User: Here are a YlxR domain-containing protein from Alphaproteobacteria and a minibinder designed against it.

Target: MTRGGRNDAKDEPERKCIVSGESQPKGGLIRFVLGPDDMVVPDLLGRLPGRGIYVAADRAALTKAAAKGLFARAARAPAKAPADLAAMVEALLVRRVLDLLSLARKAGDAVTGYEKVKDWLVKGTATVLIQASDGSERGKSKLRPPEKTGLFIGCLTAQEMGLAFGREHAIHGALAAGGLSDRVVEEAARLAGLRGGAGQQDGGETAGEDTKTA

Starting binder: MTKKEAIEYLKKQKAIVPEKFKPKAEKILQKAKDGPEEDAQFIVFQHDMNLKMFEKQQKAKKENQ

Computed backbone of the complex, before any changes:
């Protein structure tokens, strides 16, 4: 790799996951730091001071890291992780995605409702399709991710989506281009990793049935 | 919750949290001040969760005495 224009095409540094031992881009990892009384603290924004310890955004990895004392090993210091670390990180990611989605909605960059979402897809306004993980397969098969981007978020429940849009439930959503939308996609990918890794869907997979989405 | 509201909430929290948590509460407040609007509500949620975690650990220590 030359130094000229060096890593301009690479926007994301790599870090090692303490569970797998393998390096990967930070977007697929959860950062942790040590807090008071050796408490292992999730740092989803990456802004807390201290040495970062990284674990893949994956339920099994988080559970193993907490159960096997891997934070203490990586820190070379006492570290106490709660037994329910994976559930805690999932709750933080859900809240983060919903906060960002709600802000995108207020900015005019997100819509819900089948007809509005379909309109945005047809007009090319939508860059991301969102569908509730627990929506009917028949209803979800009527829409496909935007052709140009292929981006899809399927890891939120109808109740969670409803919270973001100010409704009891929402099945369909769409995002327009924007900085908030980019951040929703980023965080939703991490949440999908915790919920089973089925966060992305190409258009063909849900044509007749939608049996696995994030 | 706006950024201004989040900062006011975190200032009040800093005054009432346990002494061992006060340095963390100050850092959280500063992160909210320095961060963009879209992070503010999440920082409040993260603060509340971190405080709850800390208090749960303190309770467990007392029960093991």

How does the binder sit?

Reply: Its third helix lies across a hydrophobic patch that includes the target's Met39, Leu45, Met88 and Leu92, with one end near target arginines and the other near target Asp37. Its second helix reaches the target loop carrying Arg47 and Pro49. All structures and effects here are computed, with none measured in a lab.

User: Binder Lys61, on the third helix, forms a salt bridge with target Asp37 but sits near target Lys80. What does Lys61Asp do?

Reply: Predicted binding is essentially unchanged, so the starting design stays the reference. Asp61 pairs with target Lys80 instead, and binder Lys56 gains a salt bridge to target Asp84. With both charges nearby, the mutant probably just trades partners.

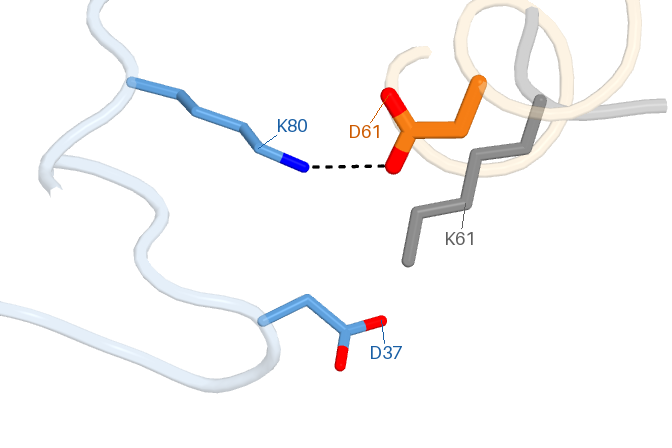
Lys61Asp near target Asp37 and Lys80, with the old side chain gray, the new one orange and target residues blue. Throughout, dashed lines are the polar contacts of just the one model drawn; the discussion ignores those that don't recur across predictions.

User: Early in that helix, binder Asp39 touches target Leu45 and forms salt bridges with Arg47, Arg96 and Arg183. What about Asp39Ala?

Reply: Predicted binding is reduced. The mutant cannot be placed reliably, so its contacts are unknown, but losing the negative charge among those arginines is the likely cause.

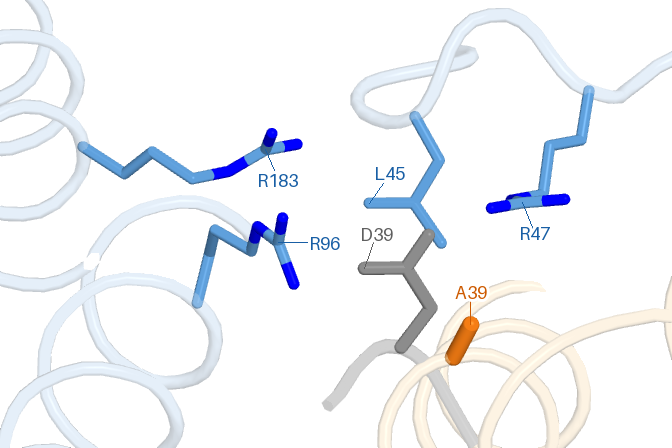
Asp39Ala with target Leu45, Arg47, Arg96 and Arg183.

User: Further along, binder Phe54 rests against target Pro36 and Met39. How does Phe54Leu fare?

Reply: It leaves predicted binding about unchanged. Leucine keeps both partners and touches target Asp37, though binder Lys61 loses its salt bridge to that residue. A smaller hydrophobic side chain seems adequate in this setting.

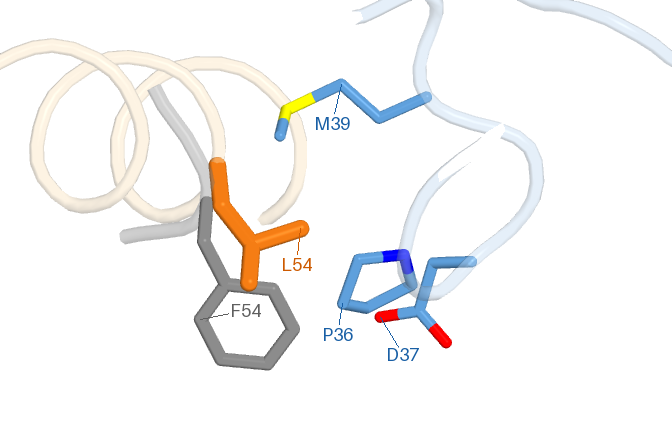
Phe54Leu beside target Pro36, Asp37 and Met39.

User: And Gln57Trp, a turn later, where the binder's glutamine leans on target Met39?

Reply: Again, predicted binding is much the same. Tryptophan keeps the target's Met39, reaches Lys80 and hydrogen bonds to the Asp37 backbone. There appears to be room for a large ring, but no clear benefit.

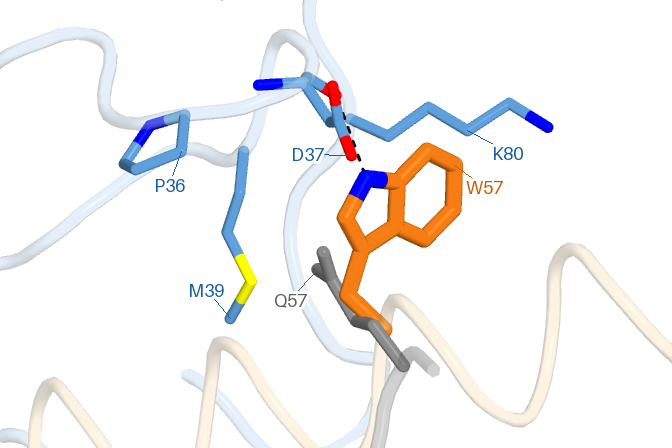
Gln57Trp among target Pro36, Asp37, Met39 and Lys80.

User: What happens with Asp39Ser, at the binder aspartate facing the target's arginines?

Reply: The substitution reduces predicted binding, and no trustworthy pose emerges. Serine can hydrogen bond, but a neutral hydroxyl is presumably a poor replacement for a carboxylate here.

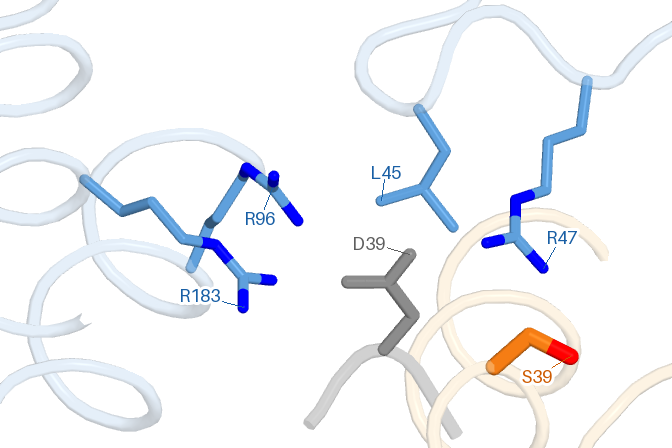
Asp39Ser with target Leu45, Arg47, Arg96 and Arg183.

User: And Asp39Trp, amid the same arginines and target Leu45?

Reply: Predicted binding is reduced here too, and the placement is uncertain. Small, polar and bulky replacements all fall short, which points to the missing charge. The reference keeps Asp39.

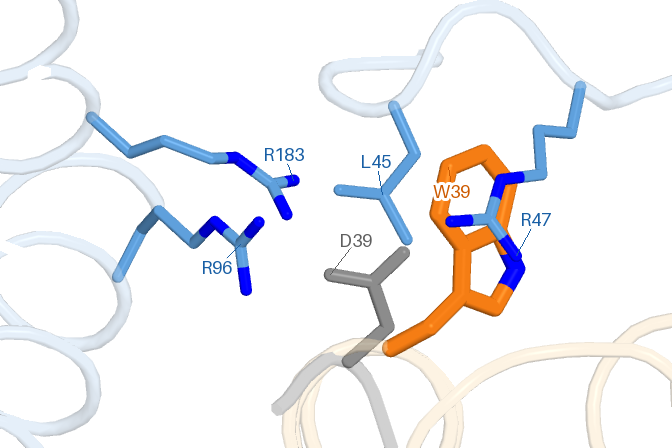
Asp39Trp laid onto the earlier design's pose, with target Leu45, Arg47, Arg96 and Arg183.

User: Binder Phe45, mid-helix, lies against Leu92 and Arg95 on a target helix. What does Phe45Asp do?

Reply: There is no real change in predicted binding. Aspartate gives up target Leu92 but forms a salt bridge with Arg95, so charge pairing may offset the lost hydrophobic contact.

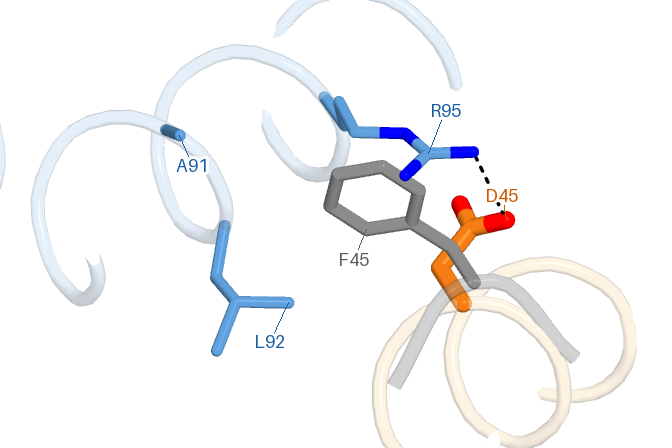
Phe45Asp next to target Ala91, Leu92 and Arg95.

User: Binder Met53, in the same helix, nestles among target Met39, Pro82 and Met88. How about Met53Phe?

Reply: Predicted binding holds about steady. The ring keeps the target's Met39 and Pro82 and exchanges Met88 for Ala81, suggesting that either hydrophobic shape fits. None of these substitutions is carried forward.

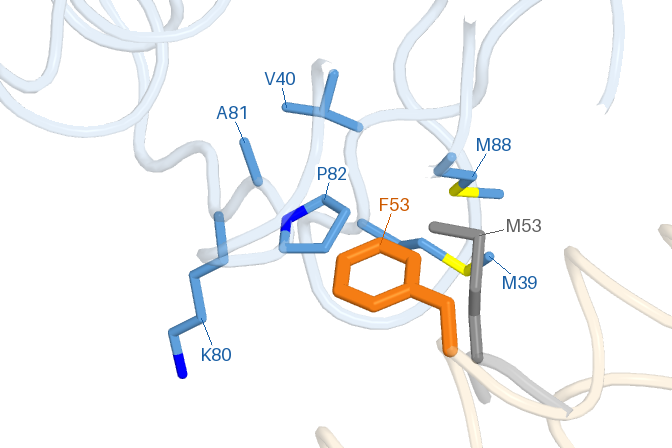
Met53Phe with target Met39, Val40, Lys80, Ala81, Pro82 and Met88.

User: On the second helix, binder Lys31 touches target Arg47 and hydrogen bonds to its backbone. What comes of Lys31Glu?

Reply: Predicted binding is greatly improved, and this mutant becomes the reference. Glu31 loses the hydrogen bond but still lies against target Arg47, while binder Lys24 gains contact with target Pro36. Replacing a positive charge beside an arginine with a negative one plausibly helps. However, no salt bridge appears there, and target Asp43 brings a like charge close, so the contacts explain the gain only partly.

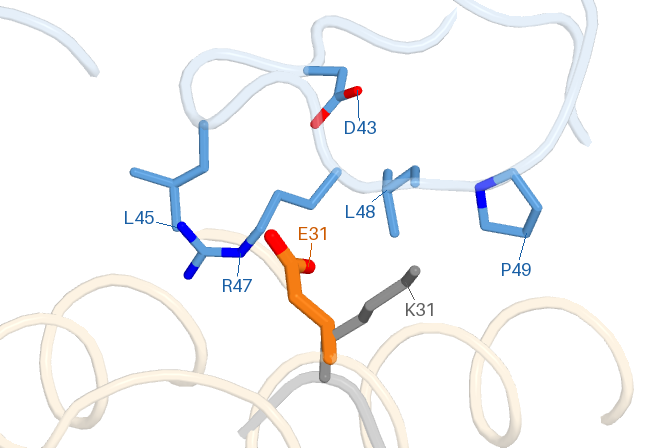
Lys31Glu near target Asp43, Leu45, Arg47, Leu48 and Pro49.

User: What about Glu31Gly, removing that side chain from beside target Arg47 and Asp43?

Reply: Against the new reference, predicted binding is reduced. Glycine only grazes target Arg47. Glutamate therefore seems to offer more than the absence of lysine's charge, though glycine may also loosen the helix.

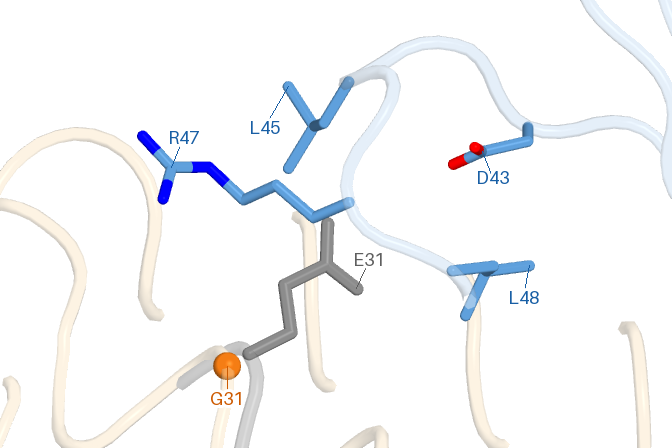
Glu31Gly near target Asp43, Leu45, Arg47 and Leu48.

User: Binder Phe54 still covers target Pro36 and Met39. What is the effect of Phe54Met?

Reply: A large reduction in predicted binding follows. Methionine holds target Met39 but lets go of Pro36, and binder Gln57 and Lys61 lose their bonds to target Asp37. Despite new contacts elsewhere, this end of the helix appears less well seated without the ring.

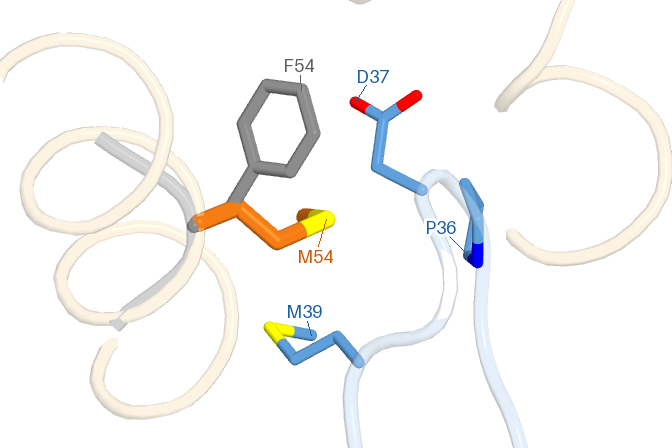
Phe54Met beside target Pro36, Asp37 and Met39.

User: And Phe54Leu at that same contact, now with Glu31 present?

Reply: This time predicted binding is sharply reduced, so Phe54 stays. Leucine keeps only target Met39, and the salt bridge from binder Lys61 to target Asp37 goes. In the starting design, leucine still reaches target Pro36. The Glu31 design may sit differently enough to need the ring for that, so a substitution tolerated in one background can be costly in another.

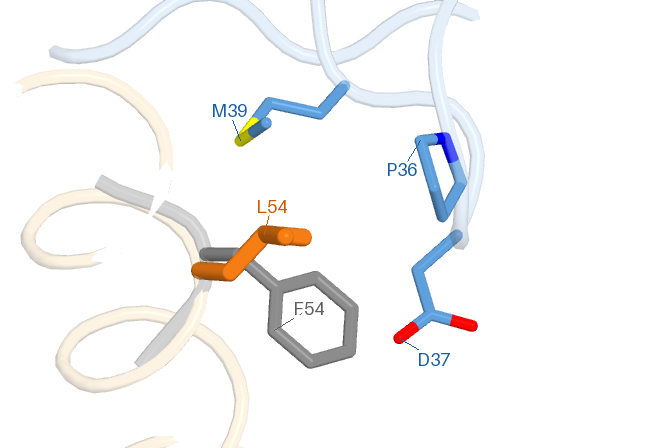
Phe54Leu in the Glu31 design, beside target Pro36, Asp37 and Met39.

User: Binder Gln46, in the middle of the third helix, brushes target Pro42 through Leu45, plus Leu48 and Leu92. How does Gln46Phe do?

Reply: It reduces predicted binding. The ring settles against target Val41, Leu48 and Leu92, but binder Met53 loses target Met39 and Pro42, and binder Lys20 loses its salt bridge to target Asp37. The added bulk may disturb the surrounding fit.

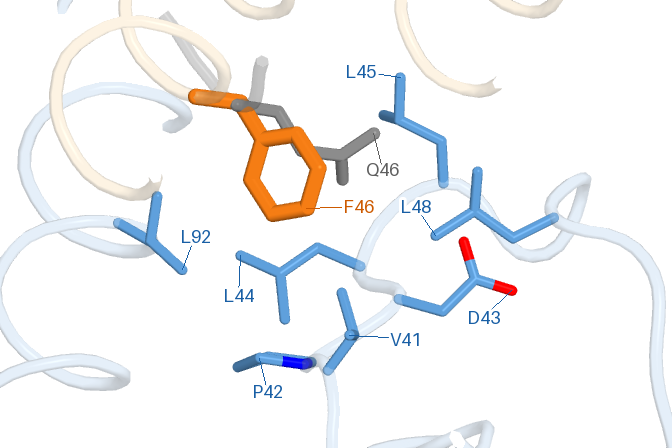
Gln46Phe with target Val41, Pro42, Asp43, Leu44, Leu45, Leu48 and Leu92.

User: Binder Ile28, on the second helix, makes only faint contact with target Leu48. What about Ile28Val?

Reply: Predicted binding is improved, making this mutant the reference. Valine's contact is just as faint. Elsewhere, binder Phe21 meets target Pro36, and binder Gln46 touches target Leu92 and hydrogen bonds to the Leu44 backbone. The binder's helices may settle differently, but those contacts also appear with Phe54Met, so they do not explain the gain by themselves.

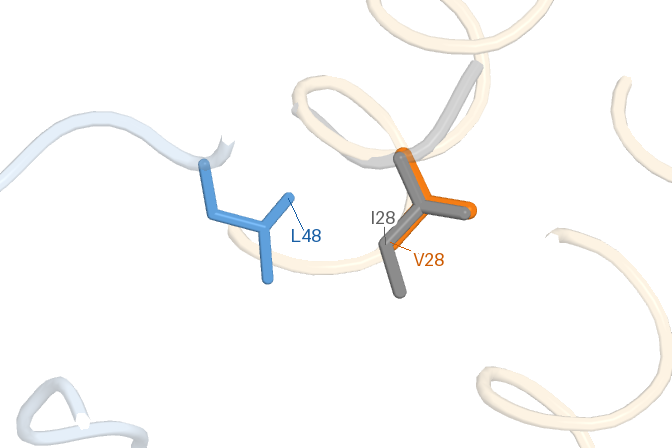
Ile28Val next to target Leu48.

User: Binder Ile43, on the third helix, sits against target Leu45. What does Ile43Phe do?

Reply: Predicted binding is strongly reduced, and isoleucine stays. The ring touches target Leu45 and Arg47, while binder Gln41 loses its hydrogen bond to target Asp99. One possibility is that it crowds the arginine that binder Asp39 and Glu31 also contact.

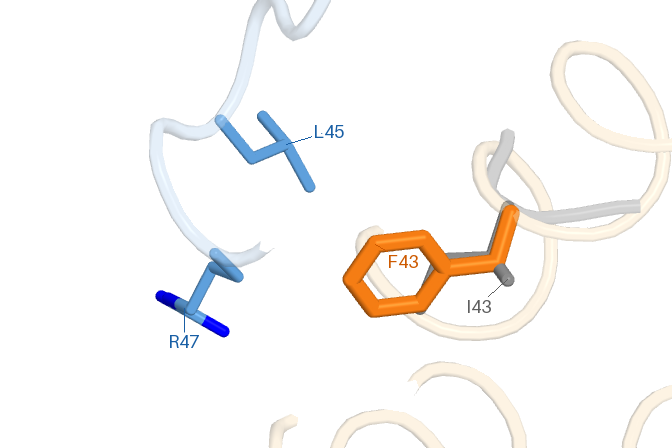
Ile43Phe against target Leu45 and Arg47.

User: Binder Asn50, on the same helix, touches Val41 in a target strand. And Asn50His?

Reply: This improves predicted binding, and the mutant becomes the reference. Histidine lies against target Val41 and Pro42 and hydrogen bonds to the Pro42 backbone, while binder Met53 regains contact with that proline. A ring that can also donate a hydrogen bond seems well suited to this strand.

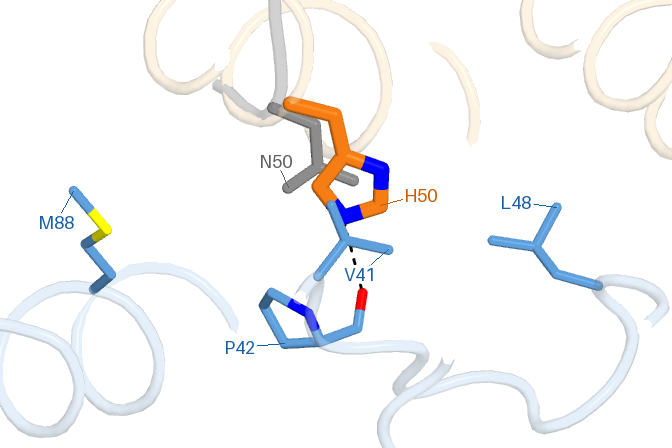
Asn50His with target Val41, Pro42, Leu48 and Met88.

User: Which design is best overall?

Reply: The one combining Ile28Val, Lys31Glu and Asn50His. Its predicted binding is greatly improved over the start, and its interface is modelled with confidence.

Final binder: MTKKEAIEYLKKQKAIVPEKFKPKAEKVLQEAKDGPEEDAQFIVFQHDMHLKMFEKQQKAKKENQ

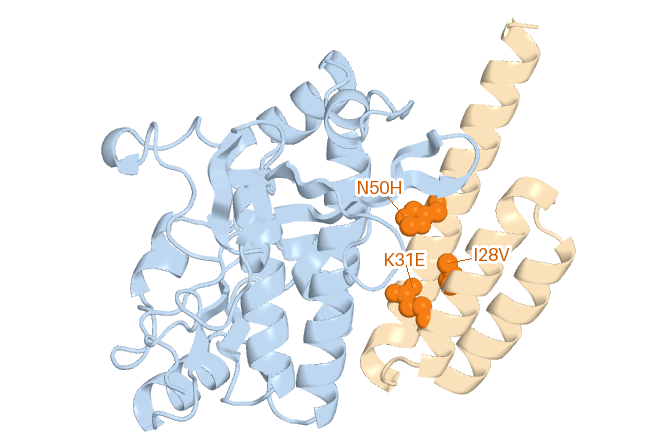
The final complex, with the target pale blue, the binder pale orange and the side chains that differ from the start as orange spheres.

User: So what does this target want from a binder?

Reply: The predictions favor acidic side chains facing its arginines: binder Asp39 among target Arg47, Arg96 and Arg183, and Glu31 beside Arg47. They also favor a compact Ile43 on target Leu45, an aromatic Phe54 across target Pro36 and Met39, and His50 bonding to the target's Pro42 backbone. Valine is preferred to isoleucine at binder position 28, for unclear reasons.

Binder Phe42 and Met49 cover the hydrophobic patch around target Leu92, though neither is tested by substitution. Binder positions 45, 53, 57 and 61 each accept an alternative, at least in the starting design.

The predictions argue against a neutral residue at binder position 39, lysine or glycine at 31, phenylalanine at 43 or 46, and leucine or methionine at 54 once Glu31 is present.